Substitutions in a nanobody designed against Ferp_1096

The starting design was a 125-residue nanobody (VHH) directed at the UPF0248 protein Ferp_1096 from Archaeoglobales. Nothing was measured in a lab: every structure and outcome here was computed.

Target sequence: MRKYSLRDLINKVIWHPELDRKKLEIRFIDRPEGVSAIRGDEIEEVGHKFVFAHVPIPYHRIVEVRYDGKVIWRKGEKVDLSRI

Starting nanobody: DVQLVESGGGLVQPGGSLRLSCAASGRTISTDTMGWFRQAPGKAREFVVAINKYGDTLDAVSLEGRFTISRDNAKNTVYLQINSLRPEDTAVYYCASRRTKGGRITSGRDLYDYWGQGTLVTVSS

Numbering is sequential along each chain, with no antibody scheme. The binder's CDR3 lay along a target strand, with I105 and S107 pairing backbone to backbone with target A37 and V35. Binder R104 packed against target F28, S36 and I38 and formed a salt bridge with D30. Binder G103 and T106 hydrogen-bonded to target E42 and S36, respectively. At a target loop, binder R109 paired with E33, binder D110 sat near that same negative charge, and binder L111 rested on P32. From CDR2, Y54 lay against target R39 and L58 against target R27. This design was the first lead, and all substitutions were in the binder.

Trial 1. G108N replaced a CDR3 glycine that grazed target E33 and G34. The predicted interface was worse than that of the current lead, and the substitution was dropped. The variant had no reliable placement on the target, and glycine's faint contacts did not explain why.

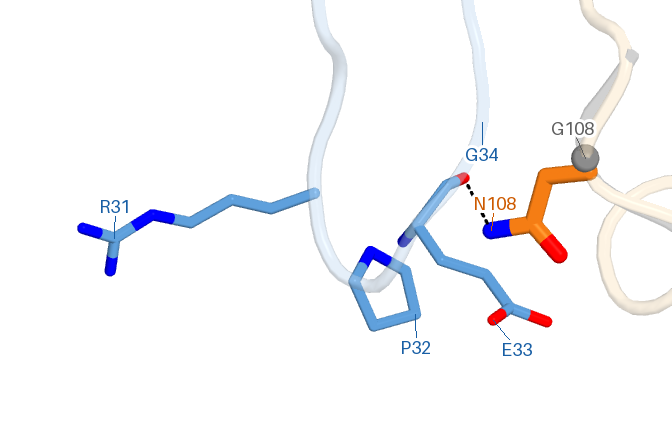
G108N near target R31, P32, E33 and G34, with the old side chain gray, the new one orange and target residues blue. Dashes in these pictures mark polar contacts in a single prediction; the discussion ignores those that don't recur across predictions.

Trial 2. R104Q changed the arginine that lay on target F28, S36 and I38 and paired with D30. Against the current lead, the variant's modelled hold was looser, so R104 stayed. No dependable pose emerged. Glutamine's shorter, polar side chain may have covered the greasy F28 and I38 surface poorly.

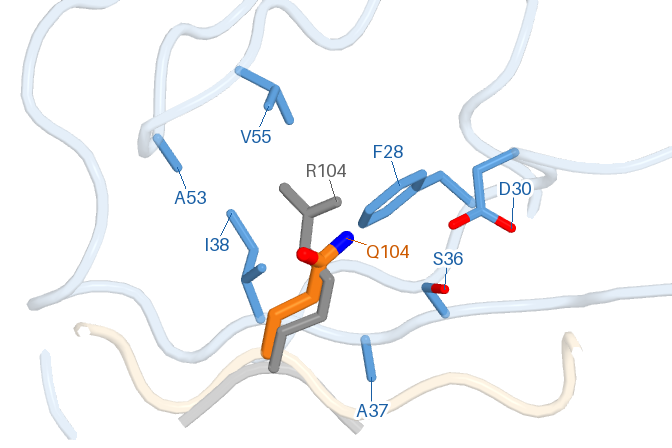
R104Q beside target F28, D30, S36 and I38.

Trial 3. Y54K+D56Y altered CDR2, where Y54 rested on target R39 and D56 only brushed it. The prediction was improved binding, and this became the current lead. K54 formed salt bridges with target D41 and E42, while Y56 packed against target R39 and D41. The pair probably worked by offering a positive charge to the acidic patch while keeping a ring on the arginine.

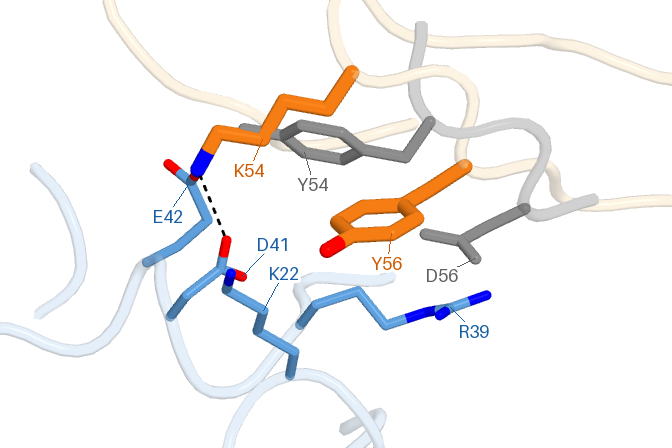
Y54K+D56Y with target K22, R39, D41 and E42.

Trial 4. G102R+G108W replaced two CDR3 glycines: G102 had no consistent target contact, and G108 skimmed target E33 and G34. Predicted affinity fell sharply, and both were discarded. The complex could not be modelled with confidence. Two bulky side chains may have crowded the interface or distorted the loop.

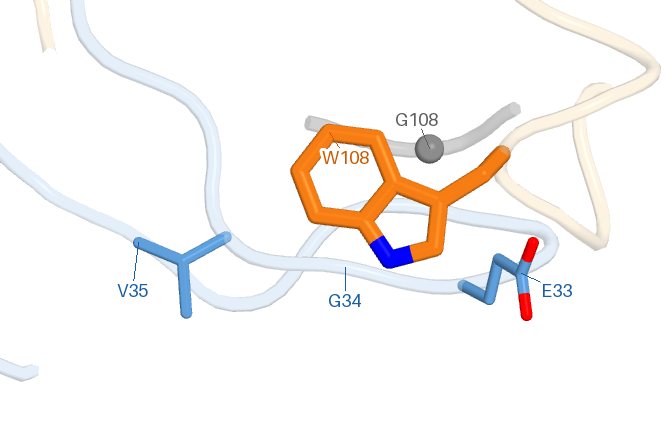
G108W, laid onto the earlier design's pose, near target E33, G34 and V35.

Trial 5. Y56K exchanged the tyrosine lying against target R39 and D41. The computed interface was far worse than the current lead's, and Y56 was retained. The variant found no settled position. Lysine removed the ring and probably brought a positive charge too close to target R39 and binder K54.

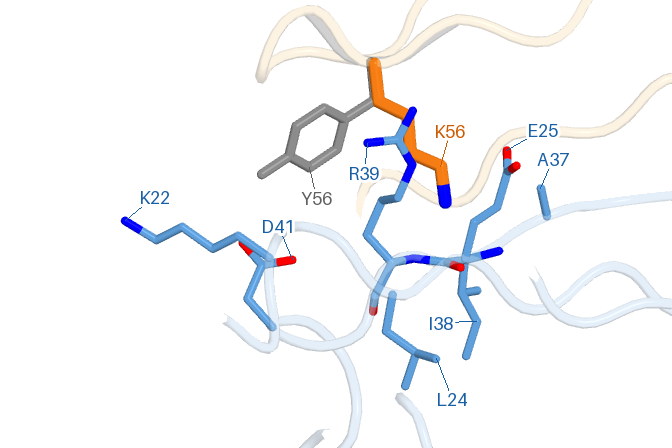
Y56K, laid onto the earlier design's pose, near target K22, R39 and D41.

Trial 6. K54N+Y56D+R109L changed the lysine paired with target D41 and E42, the tyrosine on target R39 and D41, and an arginine making a backbone hydrogen bond with target E33. The predicted hold was much looser, and the current lead stood. No trustworthy pose resulted. Losing two positive charges near target acids, along with the ring, was a plausible combined cause.

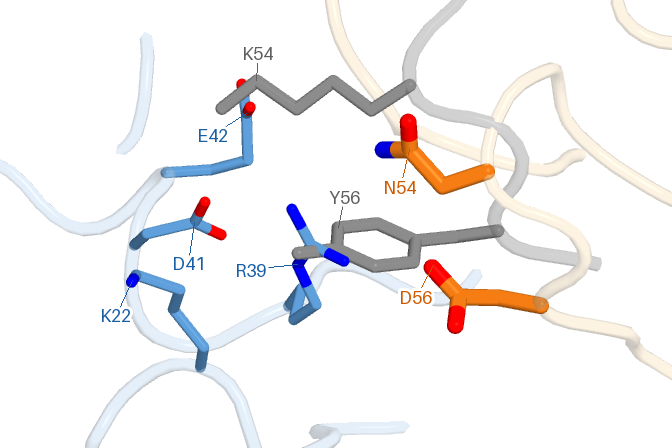
K54N and Y56D with target K22, R39, D41 and E42.

Trial 7. G108N was tried again, now alongside K54 and Y56, with the glycine still just reaching target E33 and G34. Predicted binding was essentially unaltered, so the current lead remained. N108 packed against target E33 and hydrogen-bonded to its backbone, while binder L111 lost contact with target P32. These changes may have cancelled out. The contrast with trial 1 suggested that the effect depended on the rest of the binder.

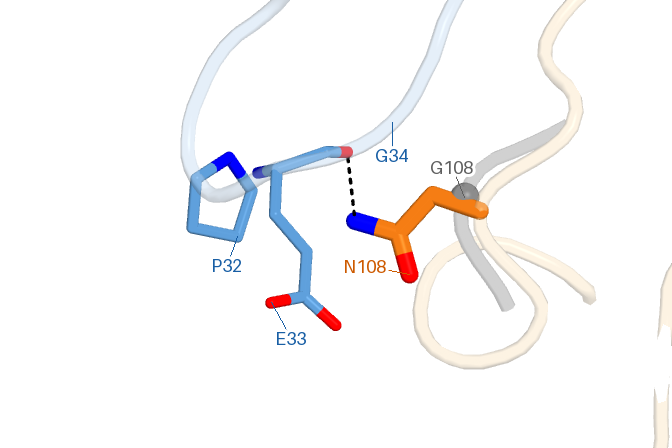
G108N beside target P32, E33 and G34.

Trial 8. I105Y+S107G+G108N changed the two residues whose backbones paired with target A37 and V35, plus the glycine near target E33 and G34. S107 also made a further hydrogen bond to the V35 backbone. Predicted affinity rose, and all three entered the current lead. Y105 hydrogen-bonded to target E25 and lay across E25, A37, I38 and R39, and both backbone pairings survived. N108 bonded to the backbone of target D30 and E33. Binder D110 no longer sat close to target E33, although L111 lost its packing with target P32. Tyrosine's broad contact probably helped, but its share was not isolated here.

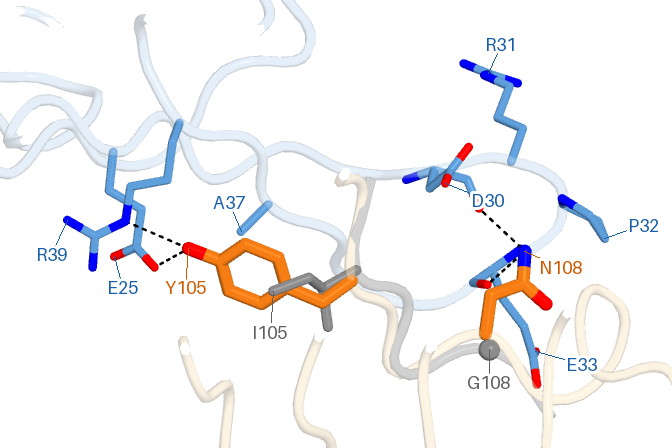
I105Y and G108N with target E25, D30, E33, A37 and R39.

Trial 9. Y56S+R104Y+G107S replaced the ring on target R39, the arginine on target F28, S36, I38 and D30, and the glycine paired with target V35. The predicted interface was much poorer than the current lead's, and none was kept. Placement became uncertain. Serine at 107 had been accommodated earlier, so the lost ring at 56 or the rigid one at 104 seemed likelier causes.

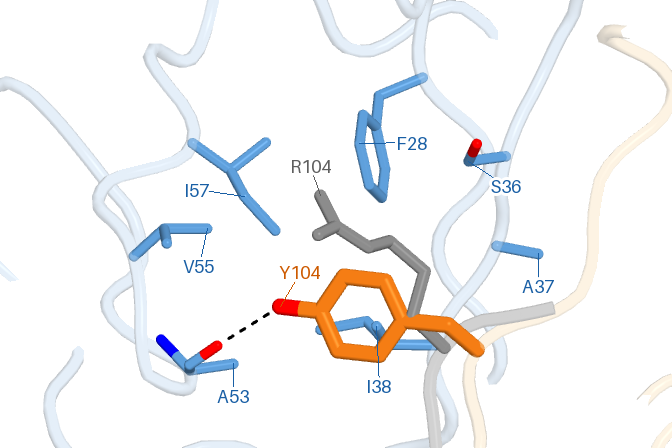
R104Y among target F28, S36, I38 and V55.

Trial 10. L58D+R104H+L111K changed the leucine on target R27, the arginine spanning target F28, S36, I38 and D30, and a leucine at the fringe of target D30. The modelled hold was far looser, leaving the current lead in place. No credible pose was found. Polar replacements may have cost nonpolar packing at both 58 and 104.

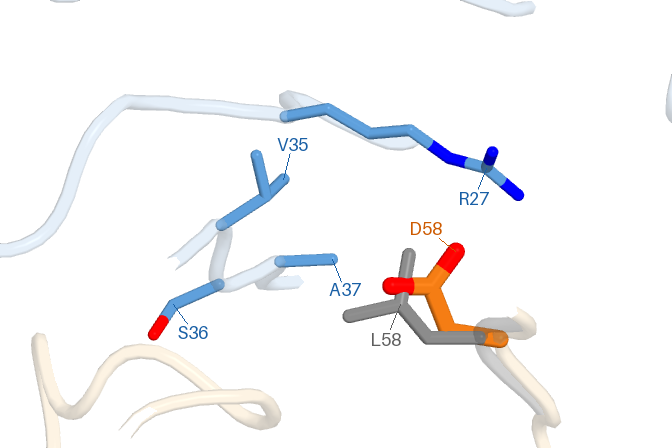
L58D, laid onto the earlier design's pose, near target R27, V35, S36 and A37.

Trial 11. Y56I+N108D replaced the tyrosine on target R39 and the asparagine bonded to the backbone of target D30 and E33. The prediction was severely impaired binding, and the pair was set aside. The binder could not be placed reliably. Aspartate lacks asparagine's side-chain hydrogen-bond donor and may have been repelled by those acids, although the missing ring could also have mattered.

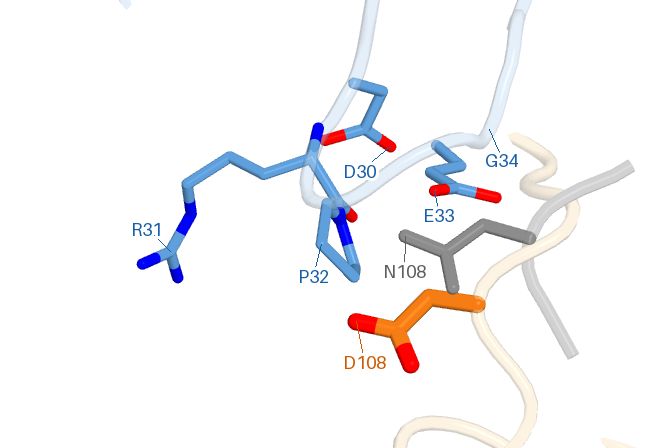
N108D beside the target loop from D30 to G34.

Trial 12. Y105F removed just the hydroxyl from the tyrosine that hydrogen-bonded to target E25, covered E25, A37, I38 and R39, and paired with the A37 backbone. Predicted affinity dropped steeply, so Y105 stayed. No well-defined pose remained. This pointed to the hydroxyl's bond with E25, although that alone did not explain why the earlier isoleucine had supported a pose.

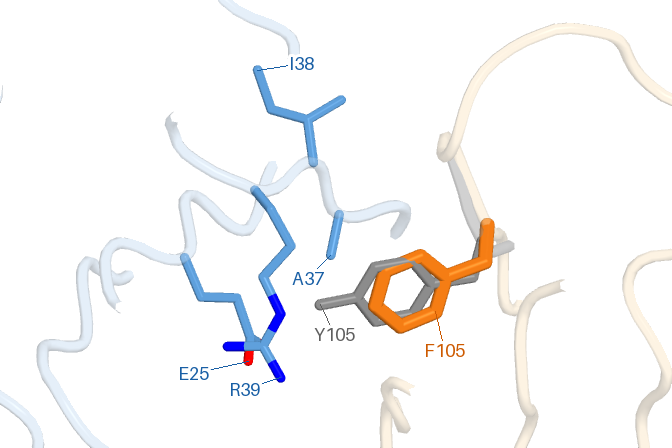
Y105F with target E25, A37, I38 and R39.

Trial 13. R104V+Y105F+G107L changed the arginine on target F28, S36, I38 and D30, the tyrosine bonded to target E25, and the glycine opposite target V35. The computed interface was far worse than the current lead's, and the set was rejected. The pose was again unreliable. Y105F had done as much alone, so little could be inferred about the other two.

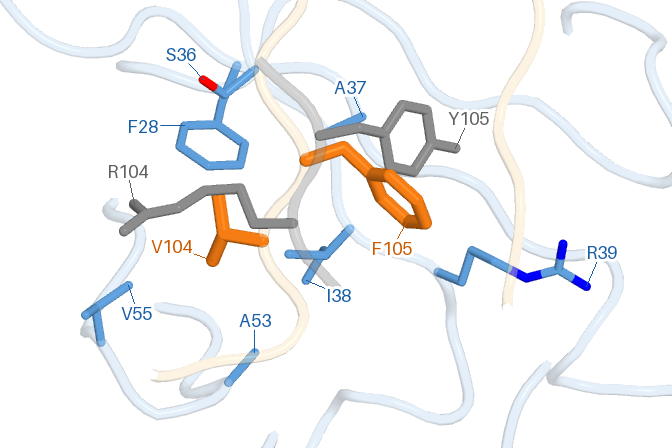
R104V and Y105F near target F28, A37, I38 and R39.

Trial 14. Y105S+G107A replaced the tyrosine spanning target E25, A37, I38 and R39 and the glycine paired with target V35. The predicted hold was looser, and the current lead was unchanged. Both backbone pairings persisted, but S105 lost the E25 bond and the ring's packing, the likely cost. Binder G103 also lost its bond to target E42, and R104 its contact with target I38. New hydrogen bonds from binder N52 and Y56 to target E42 and D41 evidently did not compensate.

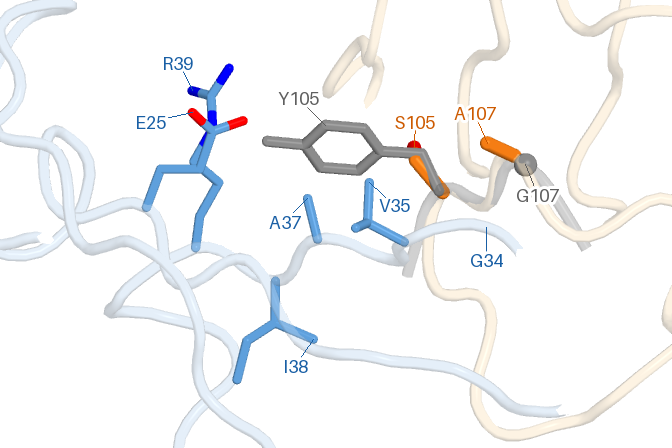
Y105S+G107A with target E25, V35, A37 and R39.

Trial 15. Y105R+G107Q+N108H changed residues that contacted, in turn, target E25 and A37 through R39, target V35, and target D30 and E33. The prediction was greatly weakened binding, and none was carried forward. No convincing pose emerged. Losing the tyrosine while enlarging two residues beside the target may have disrupted the strand pairing.

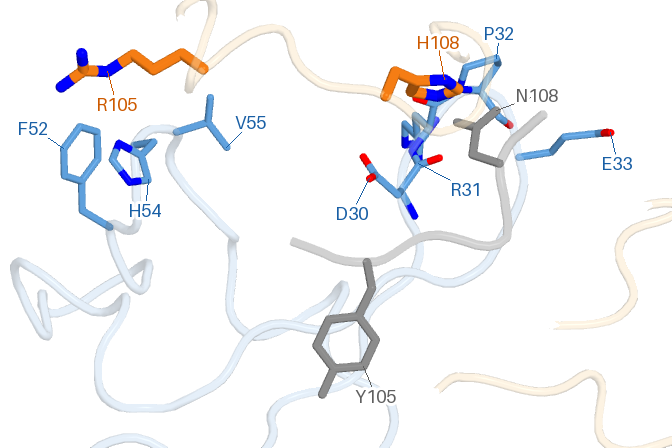
Y105R and N108H, laid onto the earlier design's pose, with target D30, E33, F52 and H54.

Trial 16. R104M replaced the arginine that packed against target F28, S36 and I38 and formed the D30 salt bridge. Affinity was predicted to increase, and the variant became the current lead. M104 kept the packing without the salt bridge, while binder N108 lost its contacts with target E33. Taken with trial 2, this suggested that the site favored a long, flexible, nonpolar side chain and did not need the charge.

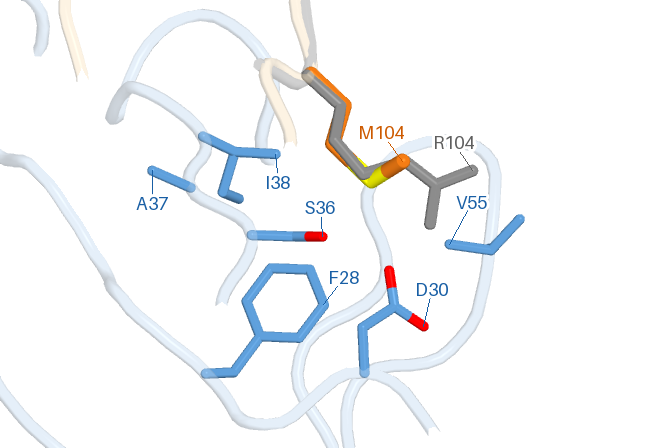
R104M among target F28, D30, S36, I38 and V55.

Trial 17. G102S+D110F changed a glycine that grazed target E42 and an aspartate that brushed target P32. The predicted interface was better than the current lead's, and both were adopted. S102 rested against target H54, and F110 against target P32 and E33. Binder N108 regained its contacts with target E33 but lost its bond to D30, and Y105 lost contact with target I38. A ring plausibly suited the proline and neighboring acid better than a negative charge did, although neither substitution was tried alone.

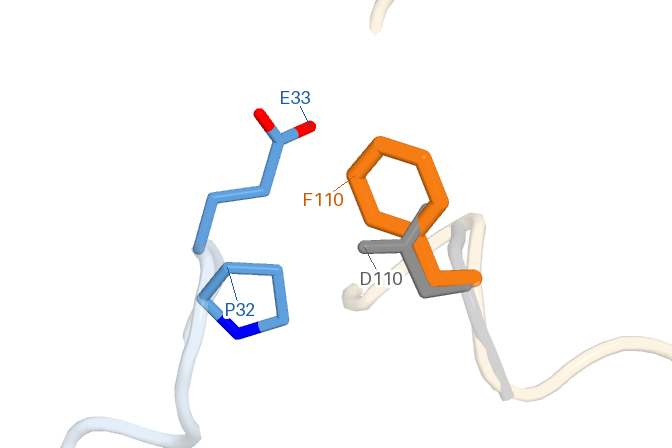
D110F with target P32 and E33.

Trial 18. Y105L+G107S+F110D replaced the tyrosine on target E25, A37 and R39, the glycine paired with target V35, and the ring on target P32 and E33. The modelled hold was much looser, so the current lead stood. L105 kept only its backbone pairing, D110 hardly reached target P32, and binder T106 lost packing with target S36. Losing both rings probably outweighed an extra S107 bond to target V35 and a restored K54 salt bridge to target E42.

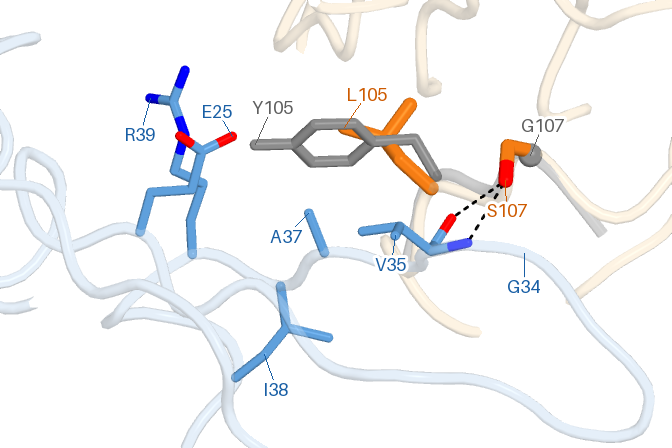
Y105L and G107S with target E25, V35, A37 and R39.

Trial 19. Y56D+Y105I replaced the tyrosine on target R39 and the one on target E25, A37 and R39. The prediction was impaired binding, and both tyrosines were kept. D56 formed a salt bridge with target R39, and binder K54 and L58 gained contacts with target E42 and A37. However, I105 kept only its backbone pairing, and T106 lost packing with target S36. The missing Y105 contacts were a likely cause, though not separated from the change at 56.

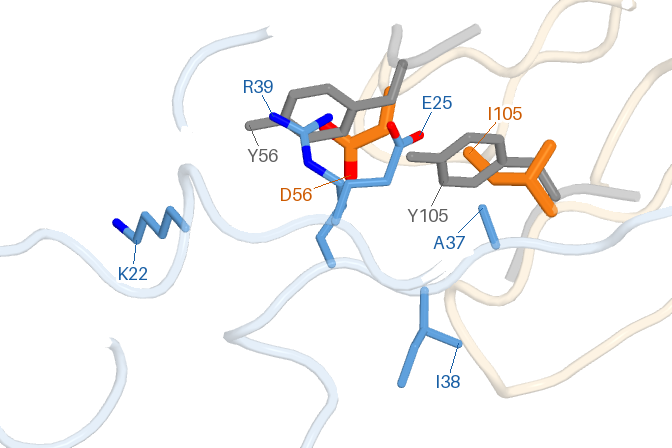
Y56D+Y105I with target K22, E25, A37 and R39.

The best design came from trial 17 and carried Y54K+D56Y+G102S+R104M+I105Y+S107G+G108N+D110F. Its interface was modelled with confidence, and it was predicted to bind far better than the starting design.

Final nanobody: DVQLVESGGGLVQPGGSLRLSCAASGRTISTDTMGWFRQAPGKAREFVVAINKKGYTLDAVSLEGRFTISRDNAKNTVYLQINSLRPEDTAVYYCASRRTKSGMYTGNRFLYDYWGQGTLVTVSS

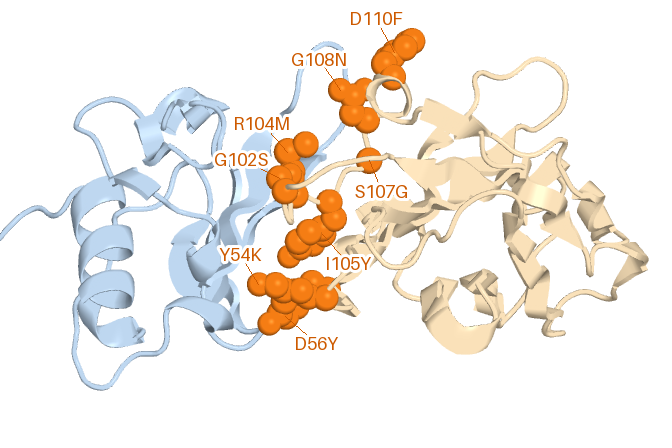
The whole final complex, with the target pale blue, the binder pale orange and side chains differing from the start as orange spheres.

For this target, the predictions favored a CDR3 paired through binder positions 105 and 107 with the backbone of target A37 and V35, with T106 bonded to target S36. Single substitutions gave the clearest preferences: methionine at 104 over target F28 and I38, tyrosine at 105 to reach target E25, and tyrosine over lysine at 56 against target R39. Grouped changes also supported a positive charge at 54 near target D41, small residues at 102 and 107, a neutral hydrogen-bond donor at 108, and an aromatic ring at 110 on target P32. Binder L58 on target R27 and R109 paired with target E33 completed the interface. The predictions disfavored glutamine at 104, a positive charge at 56 and loss of the hydroxyl at 105. Less certainly, they argued against acidic side chains near target D30 and E33 and against bulky ones at 107 and 108.